Nanobody edits against a mycobacterial glyoxalase-family protein

The target was a glyoxalase/fosfomycin resistance/dioxygenase domain-containing protein from Mycobacteriales.

Target sequence: MTISAMARKTQVSQATGGGHLTPVTPSRHAPTMQISYLVLYVTDPEASAAWYTDALGLRFTEEQHGVNGPVHYSTALGGGTVLELFSAGDDHPVTRTRIGLVVPDPFGVRPAPTLITDPDGNRIEVTARAASA

Starting nanobody: QVQLQESGGGLVQAGGSLRLSCAASRSLSQFYSLNWYRQPPGMQRELVATIRIAGITAYADSVKGRFTISRDRARNTVYLQMNSLKPEDTGVYYCNALELDWETGIFTEYWGQGTQVTVSS

A model of the two together, with the target as the first chain:
Amino acid sequence: MTISAMARKTQVSQATGGGHLTPVTPSRHAPTMQISYLVLYVTDPEASAAWYTDALGLRFTEEQHGVNGPVHYSTALGGGTVLELFSAGDDHPVTRTRIGLVVPDPFGVRPAPTLITDPDGNRIEVTARAASA
Amino acid sequence: QVQLQESGGGLVQAGGSLRLSCAASRSLSQFYSLNWYRQPPGMQRELVATIRIAGITAYADSVKGRFTISRDRARNTVYLQMNSLKPEDTGVYYCNALELDWETGIFTEYWGQGTQVTVSS
């Protein structure tokens, strides 16, 4: 709780009796709004899981919540986001959206962004970037 | 554990063609990229071609227009089609795969044993 830089010093409180509290510049990031999961409603979750595996190298887990719950597939993306594939139906029409993904560029070739289309017409734009040092 | 086994090397005259194959012991869908390297006699191993997720390909300048990387997911096999071969293409060709753990960002690299390609004039 020590003031460290002149530019960051503000007034110090005068609670000040026996102890000083210095203003602390937060050094850790605070949580912000993040996507924790994204659901796509698809015509065939097993076929879509296979497609995303083949196209993007993802690894899906088959899940079912409860004995009679819908079978669905989920995978973790980097950064903590979970992608989920559920069967579309009367209550949830087929998802048609666009998703941008950043992936590694381990060979440094800097390819142009690549657009691929999933079995239900979702557009996936893949941009390769070098890992930061 | 992953095993990669190359085949299709041999002796060929300049101007000829060869197709190299690399059979993988796991589904090709589990890899971020599948790659061909070569090691010319007395030289360092060099990247020749890569095929990555989303179908992204790249080639060394020395082989562009002559070599084509491809894969057959049903057979768990990666190919290198080599056309218009030159004596400079002589070397040991290695199959290589990169596996990416999306959670950690760590790559794991796997190598085949290599197959000899010799191009005579």

The site included the target's helical T53–L56, the adjoining G57–R59 loop, strand residues such as V103, P104, I116 and V126, and a loop spanning D105–P111. Numbering runs sequentially along each chain, without an antibody scheme, and both chains have an F107. All complexes were modelled and all binding outcomes predicted from them, with nothing measured. Each step edited the baseline, the best design up to that point.

Step 1, R52M with L98A, was predicted to help binding. In CDR2, R52 had formed a salt bridge with target D105 and rested against target F107, whereas methionine lay against target V109. In CDR3, alanine gave up leucine's contacts with target P106 and F107. A flexible, nonpolar side chain may suit this largely hydrophobic loop, but neither edit was tested alone. Both entered the baseline.

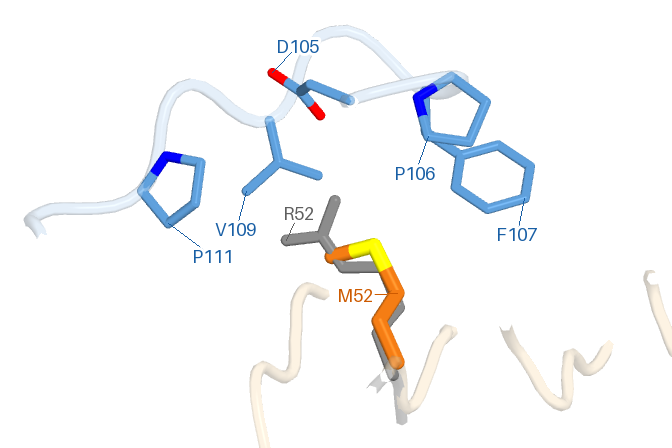
R52M beside target D105, P106, F107, V109 and P111, with the old side chain gray, the new one orange and target residues blue. Here and below, any dashes link polar atoms that lie close in one sampled model; a bond that most other predictions lack is treated as absent in the text.

Step 2 paired T50N and I53P in CDR2, and the computed consequence was a large loss. Asparagine only grazed target F107, where threonine had packed, and proline kept target L56 but lost V103. The pose shifted, and binder S29 let go of target D54. Added polarity and a constrained backbone may both have hurt. The baseline stayed.

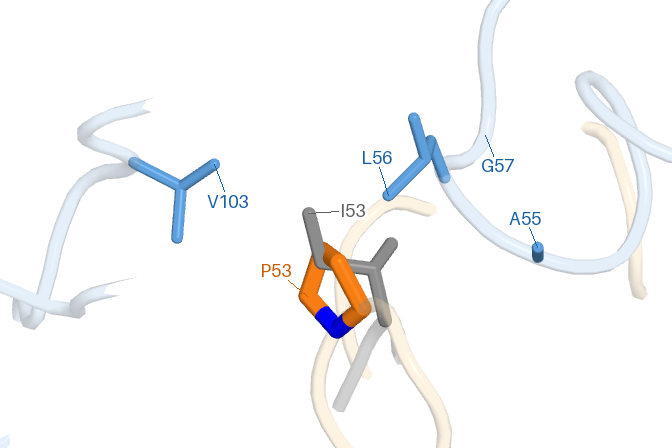
I53P with target A55, L56, G57 and V103.

In step 3, the Y32P and A58F variant was a far worse predicted binder than the baseline. In CDR1, Y32 had touched target P104 and P106 and hydrogen-bonded to the P104 backbone; proline retained only the P104 packing. CDR2 position 58 met target V109 either way. The pose moved, separating binder S29 from target T53 and D54. Losing tyrosine was a plausible cause, though the bulk at 58 could have contributed. Neither edit was kept.

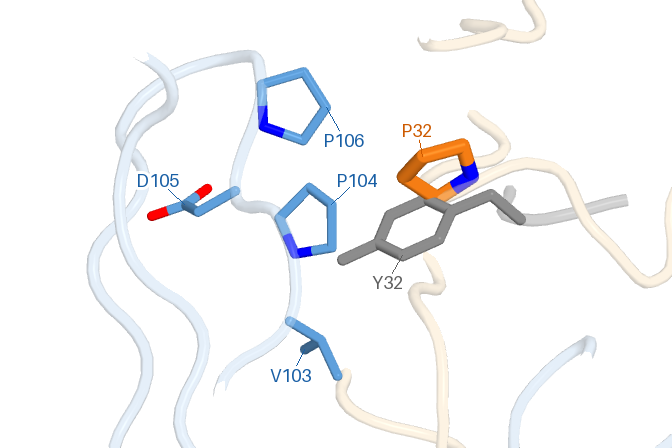
Y32P with target V103, P104, D105 and P106.

Step 4, M52F with I53Y, appeared to hurt modelled binding. Position 52 stayed against target V109. Tyrosine at 53 kept target V103 but left L56 for V126 and A128, while binder A54 lost its own contact with V126. The rings may have crowded this part of CDR2, and the pair was dropped.

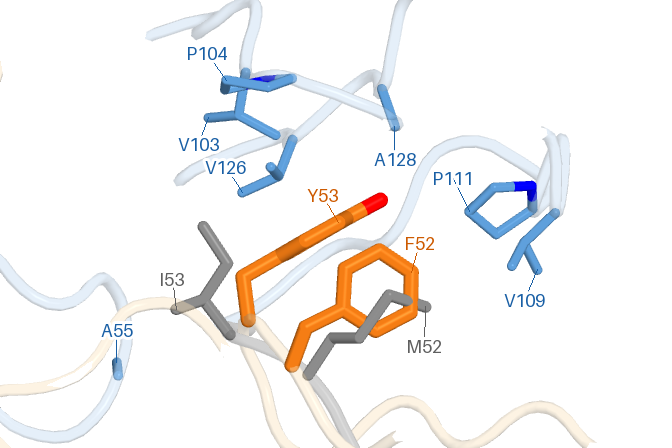
I53Y and M52F near target A55, V103, V109, V126 and A128.

For step 5, T57I with E99R, the predicted result was a gain. CDR2 position 57 had no steady target contact before or after. In CDR3, arginine at 99 still lay against target R59, but a salt bridge became a pairing of like charges. Elsewhere, binder Q30 reached target T53, binder M52 lost its packing with target V109, and framework R73 traded a hydrogen bond to the target D54 backbone for a salt bridge with its side chain. These contacts did not clearly explain the gain. Both edits were carried forward.

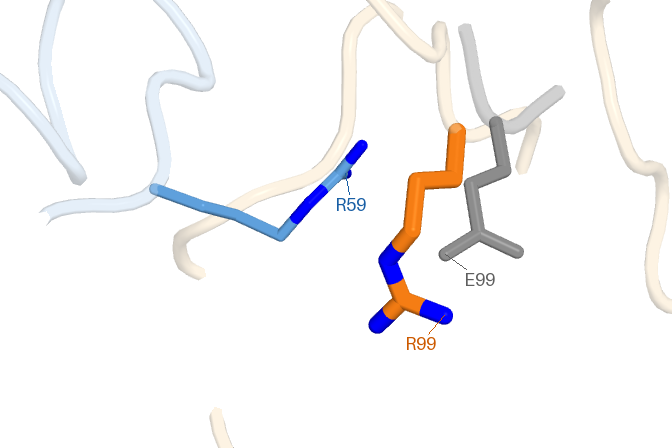
E99R beside target R59.

In step 6, the Q30S variant was a better predicted binder than the baseline. This CDR1 position moved its contact from target T53 to R59. The edit stood alone, so the gain belonged to it, perhaps because a small polar side chain fitted more easily beside the arginine. It joined the baseline.

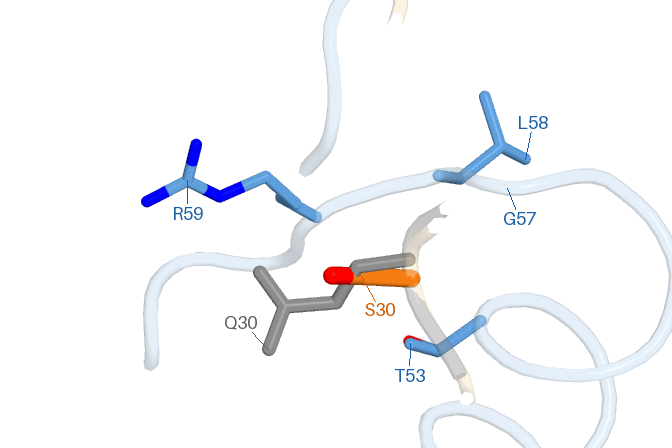
Q30S with target T53, G57, L58 and R59.

Step 7, F31Y with F107I, was predicted to weaken binding. CDR1 position 31 only brushed target G57 in either form, and CDR3 position 107 kept touching target P106. Binder T50 lost target F107, while binder I56 gained target T114. An aromatic ring may cover proline better than isoleucine does, but the contacts left the cause open. Both edits were discarded.

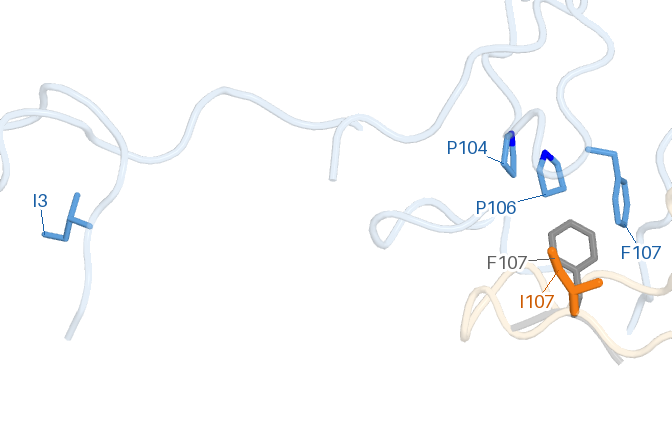
Binder F107I with target I3, P104, P106 and F107.

Step 8 made L100A in CDR3, and the computed effect was a loss. Leucine had rested on target P104, whereas alanine only skimmed target G57. Binder N35 also lost target F107. The longer nonpolar side chain probably helped bury the proline, and L100 was retained.

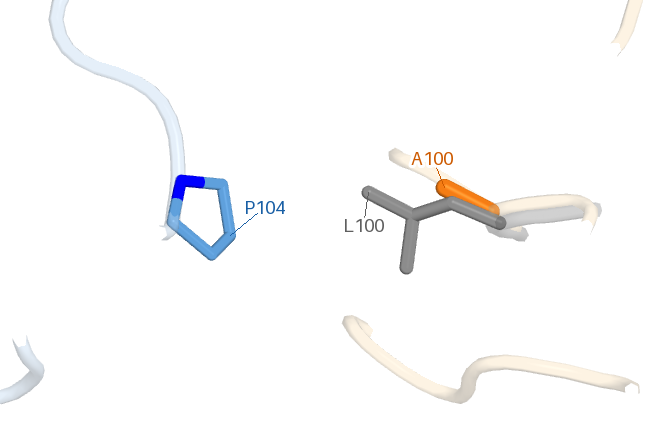
L100A beside target P104.

In step 9, the Y32M and N35W variant was predicted to bind far worse than the baseline. Methionine kept target P106 but lost V103, P104 and the backbone hydrogen bond. Tryptophan at CDR1 position 35 touched target F107, as asparagine had, while binder T50 lost that contact. As in step 3, the result suggested that tyrosine's ring and hydroxyl mattered, without isolating them. The baseline stood.

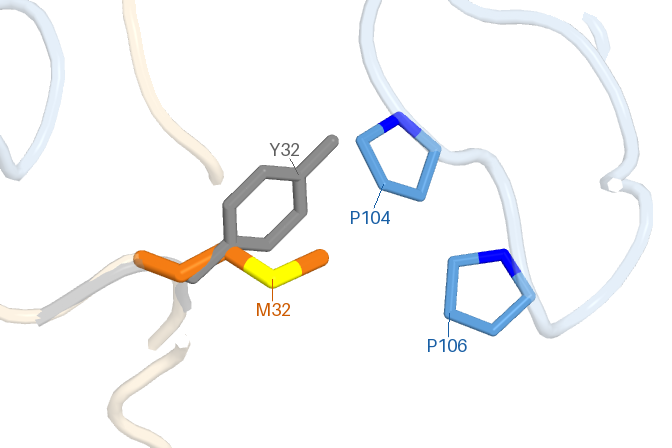
Y32M with target P104 and P106, the old binder laid onto the new pose.

Step 10, S30E with M52F, appeared to hurt modelled binding greatly. Despite its opposite charge, glutamate scarcely reached target R59, where serine had packed. Phenylalanine settled against target V109, replacing methionine's faint contacts along that loop. Both variants containing M52F had now fared worse, though each carried a second edit. The pair was set aside.

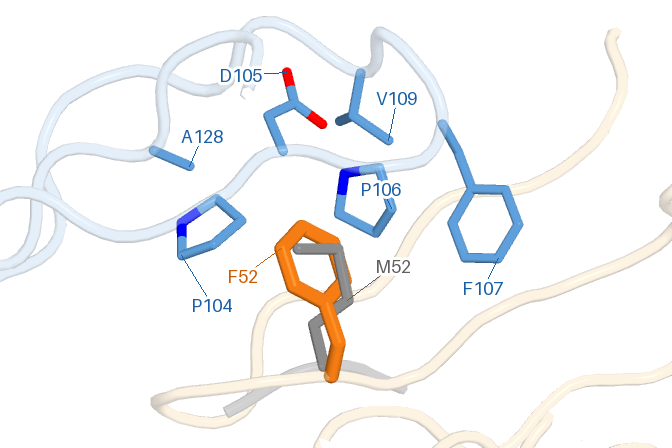
M52F with target P104–F107, V109 and A128.

For step 11, S30N with G105T, the prediction showed little difference. Asparagine exchanged the target R59 contact for glancing ones with T53, G57 and L58, and CDR3 position 105 remained without a steady partner. Serine's contact with R59 therefore seemed dispensable. The baseline was unchanged.

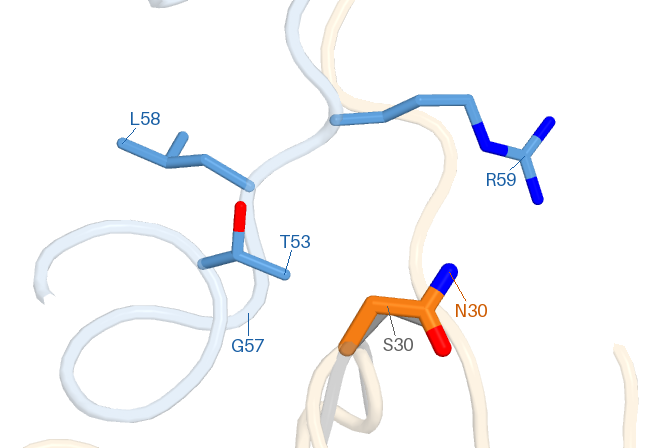
S30N with target T53, G57, L58 and R59.

In step 12, the R99K variant was about as good a predicted binder as the baseline. Lysine made no steady target contact, removing both the packing against target R59 and the close like charge. Those effects may have cancelled, or both may have been small. R99 stayed.

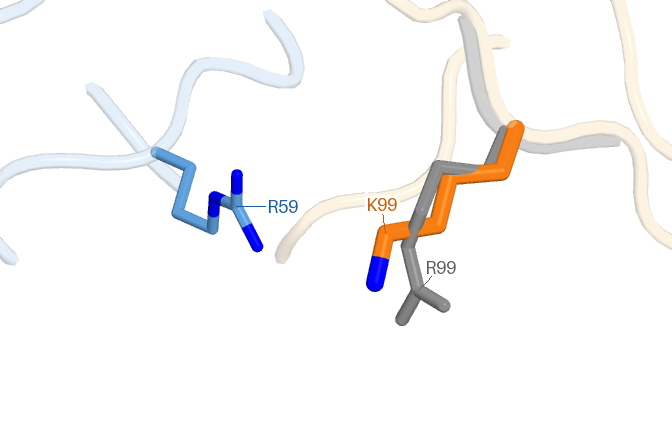
R99K beside target R59.

Step 13, I53L with A54T, was predicted to weaken binding sharply. Leucine touched target A55 and L56 but lost V103. Binder A54 had nestled against target I116 and V126 and made a backbone-to-backbone hydrogen bond with A55; threonine lost the bond and made only faint contacts. Its branched side chain may have prevented a close approach, although the altered shape at 53 could share the blame. Neither edit was kept.

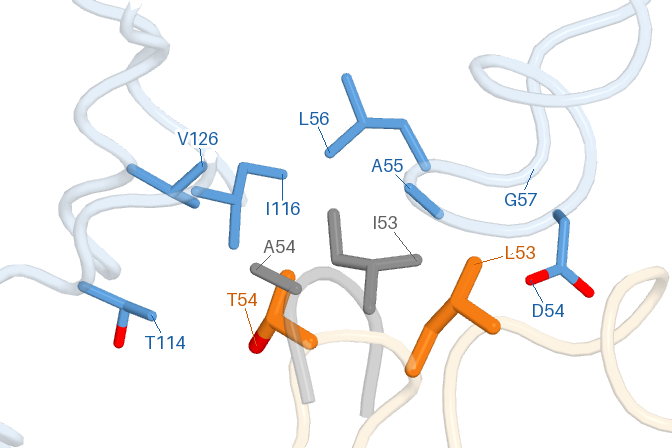
I53L and A54T with target D54–G57, T114, I116 and V126.

Step 14 made S29R in CDR1, with essentially no computed effect on binding. Arginine kept the contact with target D54 and added a salt bridge. Binder R73 already paired with that aspartate, so another positive charge may have offered little. S29 remained.

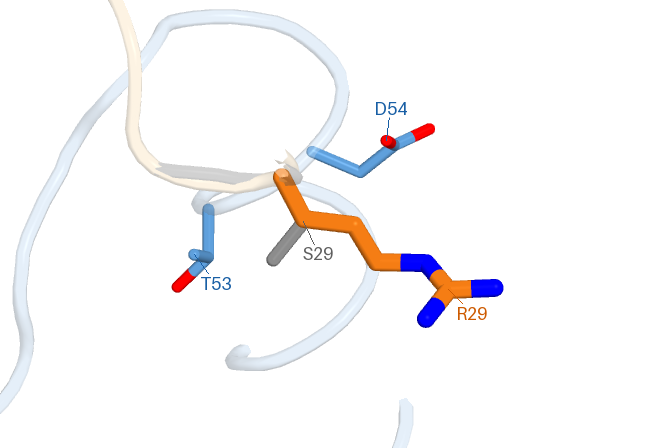
S29R with target T53 and D54.

In step 15, the S33R and R99E variant was a far worse predicted binder than the baseline. In CDR1, serine had only grazed target F107, while arginine packed against it and formed a salt bridge with target D105. Glutamate at 99 restored the bridge to target R59. However, binder Y32 lost target P106 and binder N35 lost target F107, suggesting that disturbed packing outweighed the new charge pairs. Both edits were dropped.

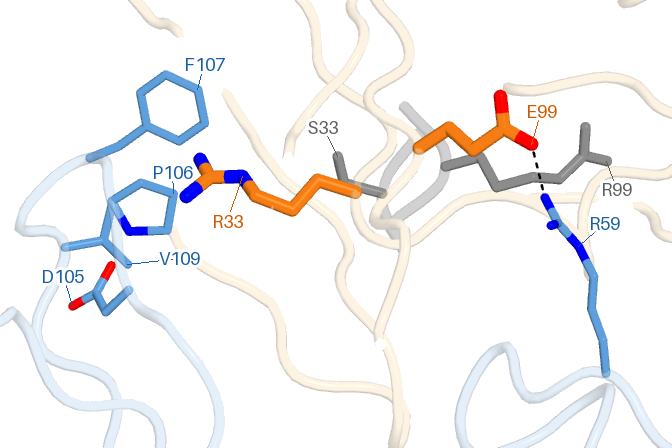
S33R and R99E with target R59, D105, P106, F107 and V109.

The best design was the baseline from step 6, carrying Q30S, R52M, T57I, L98A and E99R. It was predicted to bind far better than the start, and its interface was modelled with confidence.

Final nanobody: QVQLQESGGGLVQAGGSLRLSCAASRSLSSFYSLNWYRQPPGMQRELVATIMIAGIIAYADSVKGRFTISRDRARNTVYLQMNSLKPEDTGVYYCNAARLDWETGIFTEYWGQGTQVTVSS

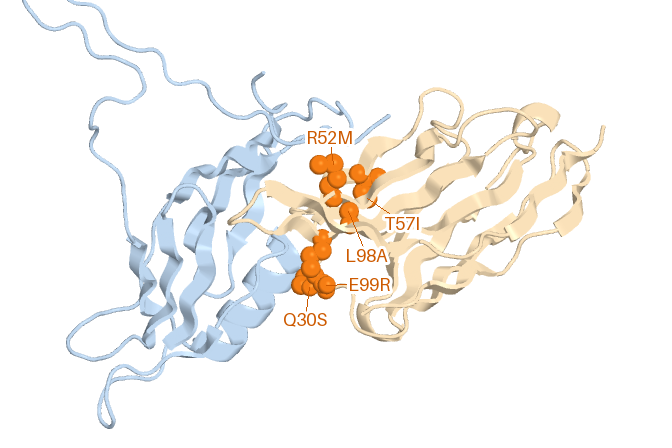
The final complex, with the target pale blue, the binder pale orange and side chains that differ from the start as orange spheres.

Overall, the predictions favored close nonpolar packing supported by hydrogen bonds to the target's backbone. Binder Y32, L100, W102 and F107 covered the target's V103, P104 and P106 patch with aromatic or large aliphatic side chains, though only L100 was tested alone. Binder N35, L47 and T50 surrounded target F107. In CDR2, the favored arrangement was methionine at 52, isoleucine at 53 spanning target L56 and V103, and a small alanine at 54 against target I116 and V126. Framework R71 and R73 supplied positive charge for target D54. Serine or asparagine served at binder position 30, and arginine or lysine at 99.

The predictions disfavored shortening L100, as well as paired edits that replaced Y32 or I53, enlarged A54 or put phenylalanine at 52. They gave no support to adding salt bridges at the expense of packing.